Side-chain choices for a nanobody against an archaeal IclR-type protein

The most distinctive residue at this site is a glutamate in the target's N-terminal tail, where the nanobody's CDR1 and CDR3 loops converge. The target is an archaeal HTH iclR-type domain-containing protein, and the site extends from that tail across acidic and leucine-rich helical surfaces. Every structure and binding outcome here is computed, not measured.

Target sequence: MEEKTSFRMVFGDSPIVKVIDFFLDNREFDYSLTDIAKNADIGWSTLHQFWANLVKLGIVTKTRRIGRAELYKLNLNSPLVKKLIDLDTSISKKLLMEELTKQQLKVSA

Starting nanobody: QLQLVESGGGLVQAGGSMRLSCAASRNVRYFIVGWHRQAPGKQRELVAKIYKRATYDADSVKGRFTISRDNTKNTVYLQMNSLKVEDTAVYYCAALSPSTGETYWGQGTQVTVSS

Numbering is sequential along each chain, with no antibody scheme. Each variant is built on and compared with the best design so far, called the reference.

The first variant combines F31→P and I32→F in CDR1, where F31 rests against target E3 and I32 against target L96 and E99. Upon these substitutions, the complex is predicted to form about as readily, so the reference stays. P31 still touches target E3, and the larger F32 additionally reaches target L95.

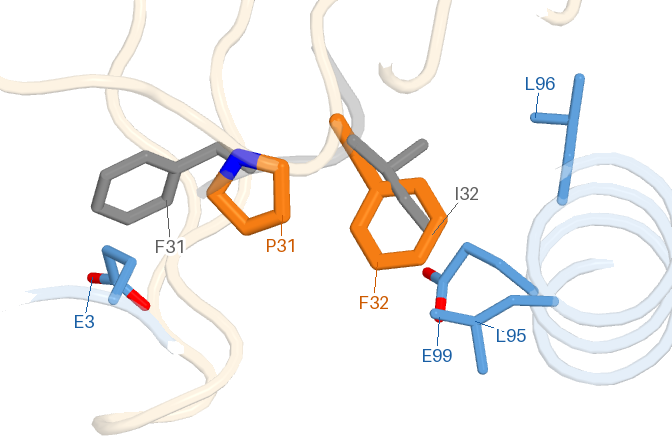
F31→P and I32→F near target E3, L95, L96 and E99, with old side chains gray, new ones orange and target residues blue. The close-ups each come from a single predicted structure, whose polar contacts are dashed; the description keeps to bonds found in a majority of the models.

Next, F31→P alone replaces the ring lying against target E3. Predicted binding is severely impaired, and no reliable bound arrangement emerges. Proline may distort CDR1, and the comparison suggests that F32 compensates for it in the previous variant.

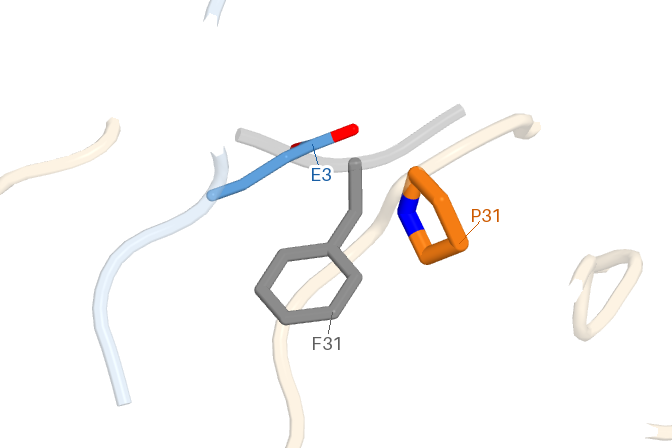
F31→P beside target E3.

Y30→F changes a ring lying along target E3, K4 and T5, while R53→D replaces an arginine that pairs with target E28 but sits against the positive target R27. Together they likely make a tighter binder, which becomes the reference. F30 keeps the tyrosine's contacts. D53 forms a salt bridge with target R27 and a hydrogen bond with T89, though it approaches the target's negative D88. Turning repulsion into attraction is a plausible reason, but neither substitution is tested alone.

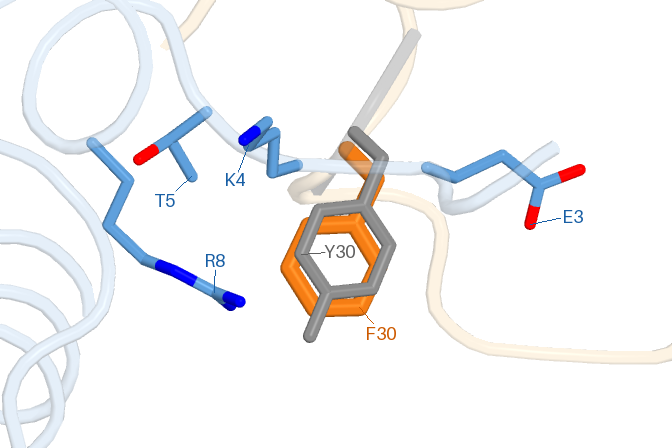
Y30→F with target E3, K4, T5 and R8.

The next variant carries K52→Y, L96→Y and P98→I. Binder K52 forms salt bridges with target D21 and D88, binder L96 touches target E99, and P98 meets target M9 and L95. Introducing these sharply lowers predicted affinity. Y96 and I98 keep the same partners, but Y52 gives up the salt bridges and bonds to the backbone of target S6, while binder Y51 loses its hydrogen bonds to that serine. This CDR2 disruption is the likeliest cause.

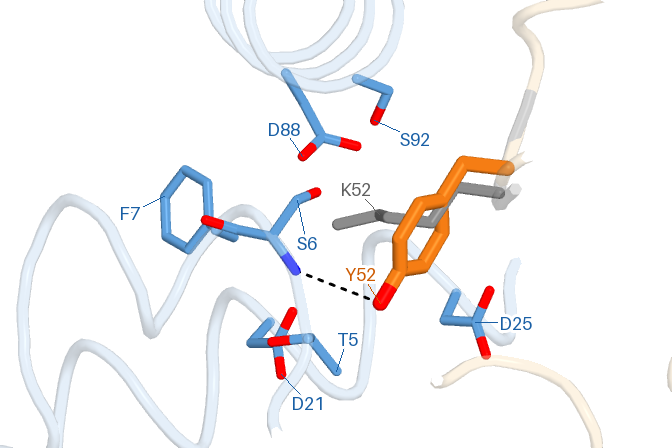
K52→Y with target T5, S6, D21, D88 and S92.

Y51→S shortens a side chain that hydrogen-bonds to target S6 and lies against target S92 and L95. The model suggests this leaves affinity lower than before. S51 only grazes target S92 and L96, so a hydroxyl apparently does little here without the ring's reach and bulk.

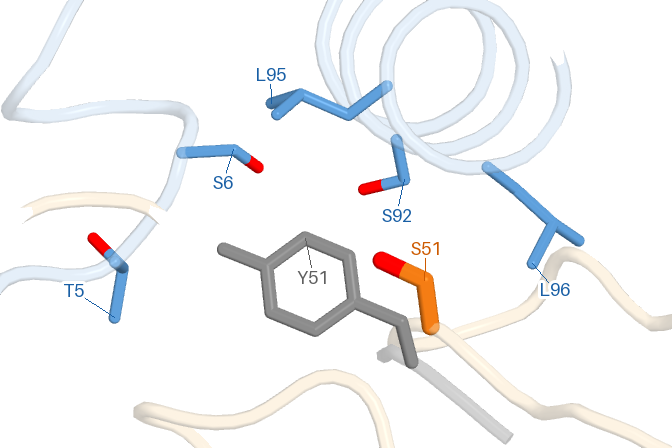
Y51→S with target S6, S92, L95 and L96.

K52→R replaces the lysine between target D21 and D88. When you put it into the binder, predicted affinity rises, and this variant becomes the reference. R52 keeps both salt bridges and adds one with target D25. Its broad guanidinium group probably spans the clustered carboxylates better than a lysine amine can.

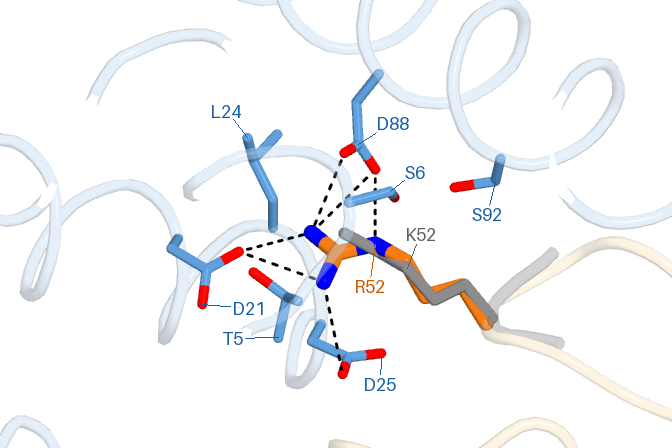
K52→R with target D21, D25, D88 and S92.

R52→K, A54→E and P98→M alter that arginine, an alanine against target K93, and the proline against target M9 and L95. With these, the modelled complex forms less readily. K52 lacks the salt bridge to target D25, E54 touches target S92 and K93 without forming a salt bridge, and M98 trades target M9 for K4. Returning to lysine could be enough to explain the loss.

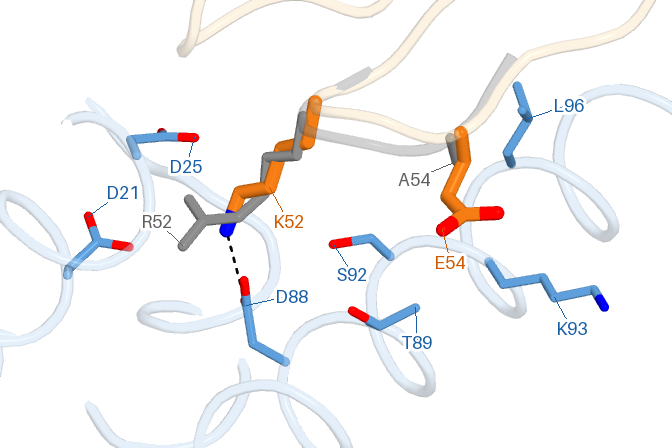
R52→K and A54→E with target D21, D25, D88, S92 and K93.

F30→N and R52→K replace the ring along the target's tail and the arginine in its aspartate cluster. Computed binding is strongly impaired. N30 hydrogen-bonds to the backbone of target E3 but leaves K4, and binder K52 no longer pairs with target D21. The drop exceeds what lysine alone would suggest, so losing the ring probably contributes.

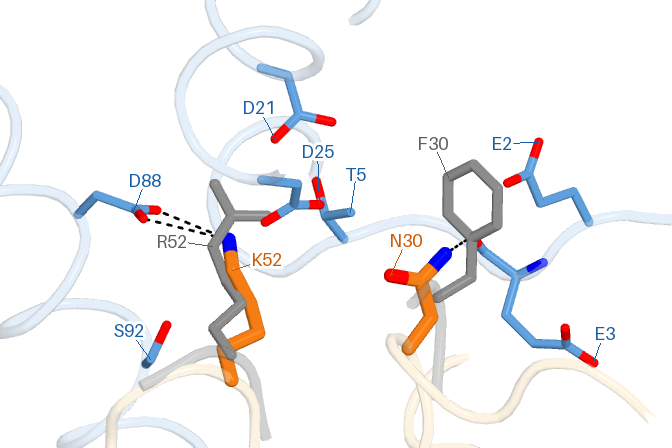
F30→N and R52→K with target E3, T5, D21, D25 and D88.

K49→E changes a lysine lying across target L96 and L100, and D53→S changes the partner of target R27 and T89. The pair likely makes a looser binder than the reference. E49 hydrogen-bonds to target Q103 but leaves L100, while S53 keeps the bond to target T89 and loses the salt bridge. Either loss could be responsible.

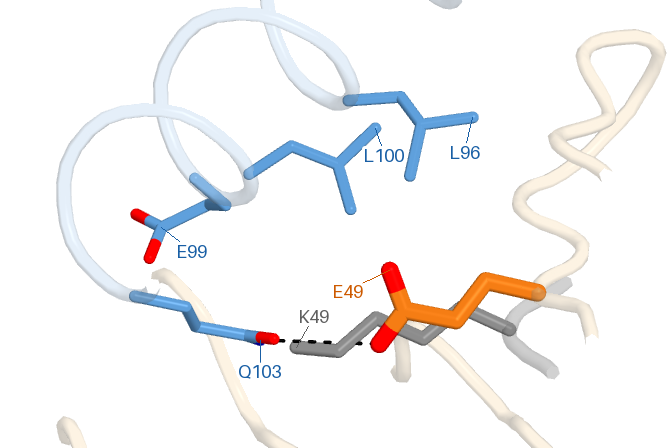
K49→E with target L96, E99, L100 and Q103.

R26→L, F30→L and Y56→F affect a salt bridge with target E3, the ring on the tail, and a contact with target L100, respectively. Introducing them greatly lowers expected affinity. L26 finds no lasting partner, L30 reaches only target E3, and F56 still meets target L100. Reduced contact with the tail seems the best explanation.

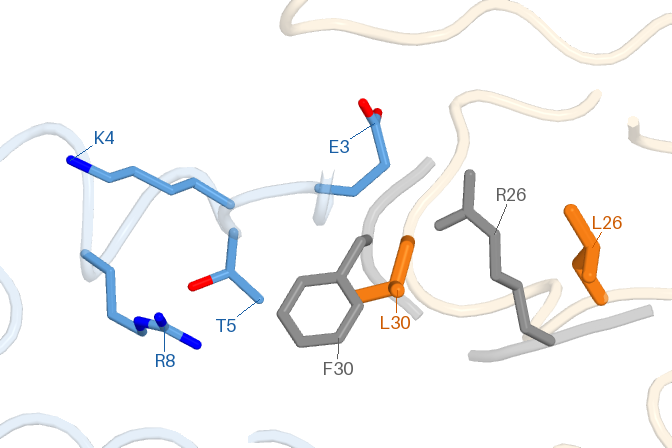
R26→L and F30→L with target E3, K4, T5 and R8.

F30→N, Y51→F and R52→G change the binder residues facing the target's tail, S6 and aspartate cluster. The model puts affinity far lower than before. N30 bonds to the backbone of target E3 and T5, F51 keeps its packing without the hydrogen bonds, and G52 merely brushes target S92. The new backbone bonds apparently cannot offset the losses, though the blame cannot be divided.

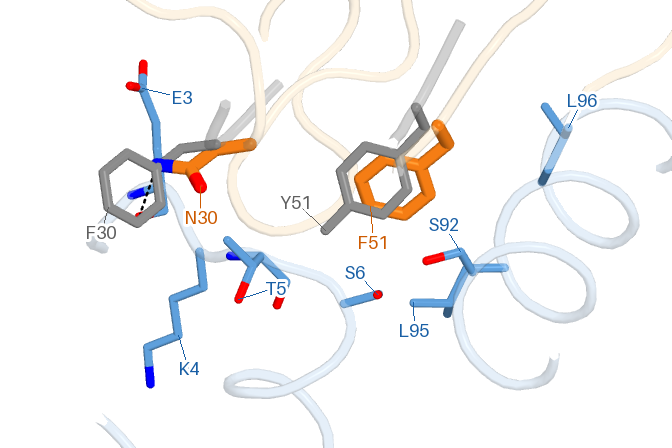
F30→N and Y51→F with target E3, T5, S6, S92 and L95.

R29→K and R52→G replace arginines that both pair with target D21 and D25, with R52 also reaching target D88. When you put these in, predicted affinity falls. K29 lies against target T5 and D25 without a salt bridge, and G52 has no side chain to offer. The acidic patch is probably left short of positive partners.

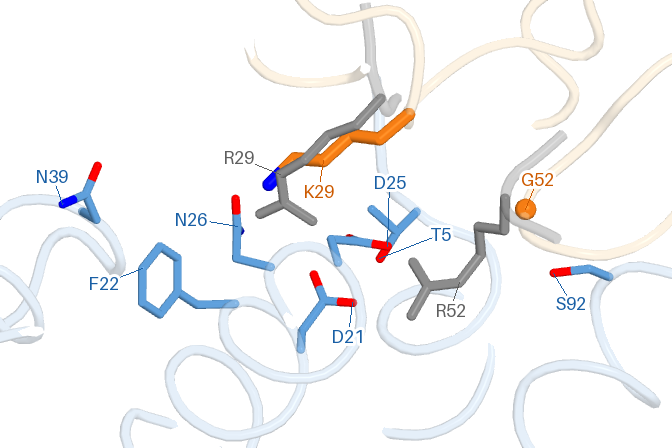
R29→K and R52→G with target T5, D21, D25 and S92.

S97→Y enlarges a CDR3 residue that only skims target E3. Upon this substitution, the complex is predicted to form less readily. Y97 presses against target E3 and bonds to the backbone of K4, but binder F31 loses target E3, Y51 loses a hydrogen bond to target S6, and P98 loses target M9. The ring seems to gain its contacts at the expense of others.

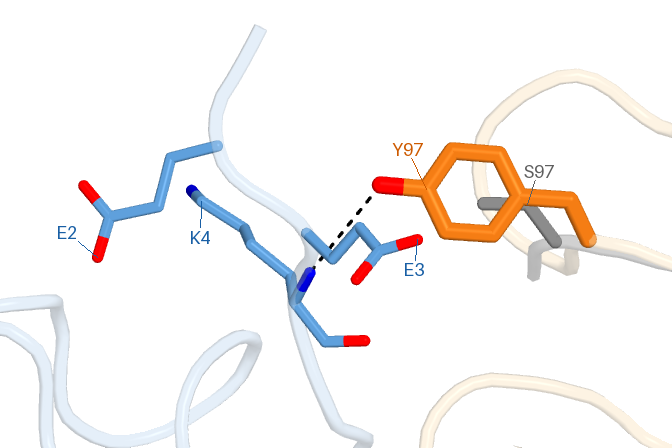
S97→Y with target E2, E3 and K4.

F30→N, D53→R and L96→Y change the binder's contacts with the target's tail, its R27 and T89, and its E99, respectively. Modelled binding is badly impaired. N30 holds only target E3, R53 regains target E28 but again crowds R27, and Y96 still touches target E99. Lost tail packing and renewed repulsion plausibly add together.

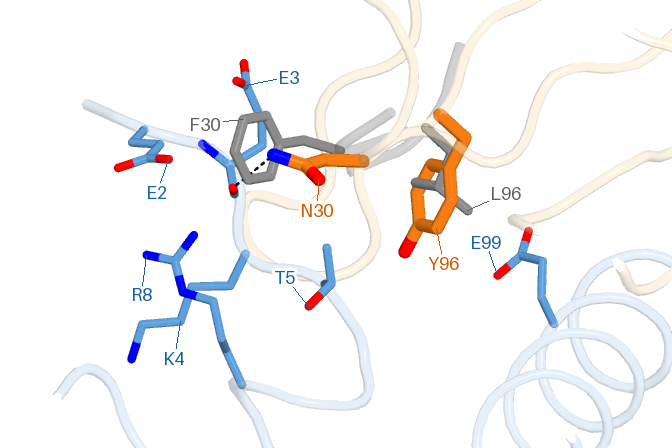
Binder F30→N and L96→Y with target E3, K4, T5 and E99.

Another variant combines A54→V, P98→I and S99→G. A54 touches target K93, P98 meets target M9 and L95, and S99 hydrogen-bonds to the backbone of target E2 and K4. These likely make a tighter binder, and it becomes the reference. V54 spreads over target S92, K93 and L96, and I98 adds target K4 and T5, while G99 makes only glancing contact. Broader packing may outweigh the lost hydrogen bonds, but no substitution can take sole credit.

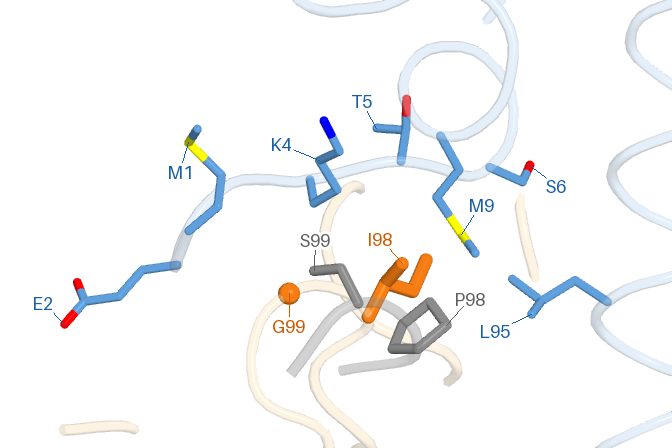
P98→I and S99→G with target E2, K4, T5, M9 and L95.

R26→A, Y56→F and I98→L change an arginine now paired with target E2, the ring on target L100, and the isoleucine between the target's tail, M9 and L95. Introducing them keeps predicted affinity about level, so the reference stays. A26 has no stable contact, while F56 and L98 retain the same partners. This suggests that neither the salt bridge nor the hydroxyl is essential here.

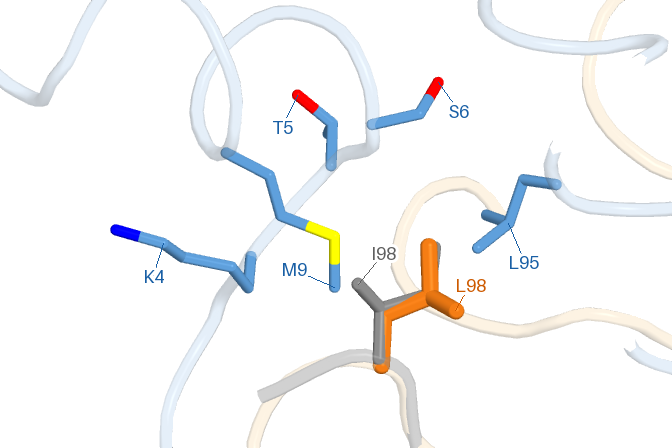
I98→L with target K4, T5, M9 and L95.

The best design overall carries Y30→F, K52→R, R53→D, A54→V, P98→I and S99→G. It is predicted to bind far better than the starting nanobody, with a confidently modelled interface.

Final nanobody: QLQLVESGGGLVQAGGSMRLSCAASRNVRFFIVGWHRQAPGKQRELVAKIYRDVTYDADSVKGRFTISRDNTKNTVYLQMNSLKVEDTAVYYCAALSIGTGETYWGQGTQVTVSS

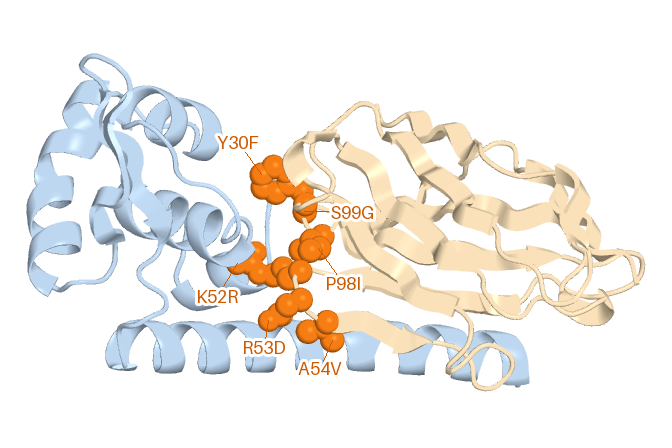
The final complex, with the target pale blue, the binder pale orange and side chains that differ from the start as orange spheres.

For this target, the predictions favor positive charge facing its D21, D25 and D88, above all arginine at binder position 52, with binder R29 nearby. They also favor tyrosine at binder 51, which both packs and hydrogen-bonds at target S6. Single substitutions support the choices at 51 and 52. Grouped substitutions point to phenylalanine at binder 30 along the target's tail, aspartate at 53 opposite target R27 and T89, valine at 54 against the leucine-rich helix, and isoleucine or leucine at 98, alongside glycine at 99, near target M9 and L95.

On the binder, the predictions argue against proline at 31 on its own, serine at 51 and tyrosine at 97. Variants with a nonaromatic residue at 30 or an uncharged one at 52 also consistently fare worse, though always with other substitutions present. Be wary of a new hydrogen bond that comes at the cost of existing packing or salt bridges.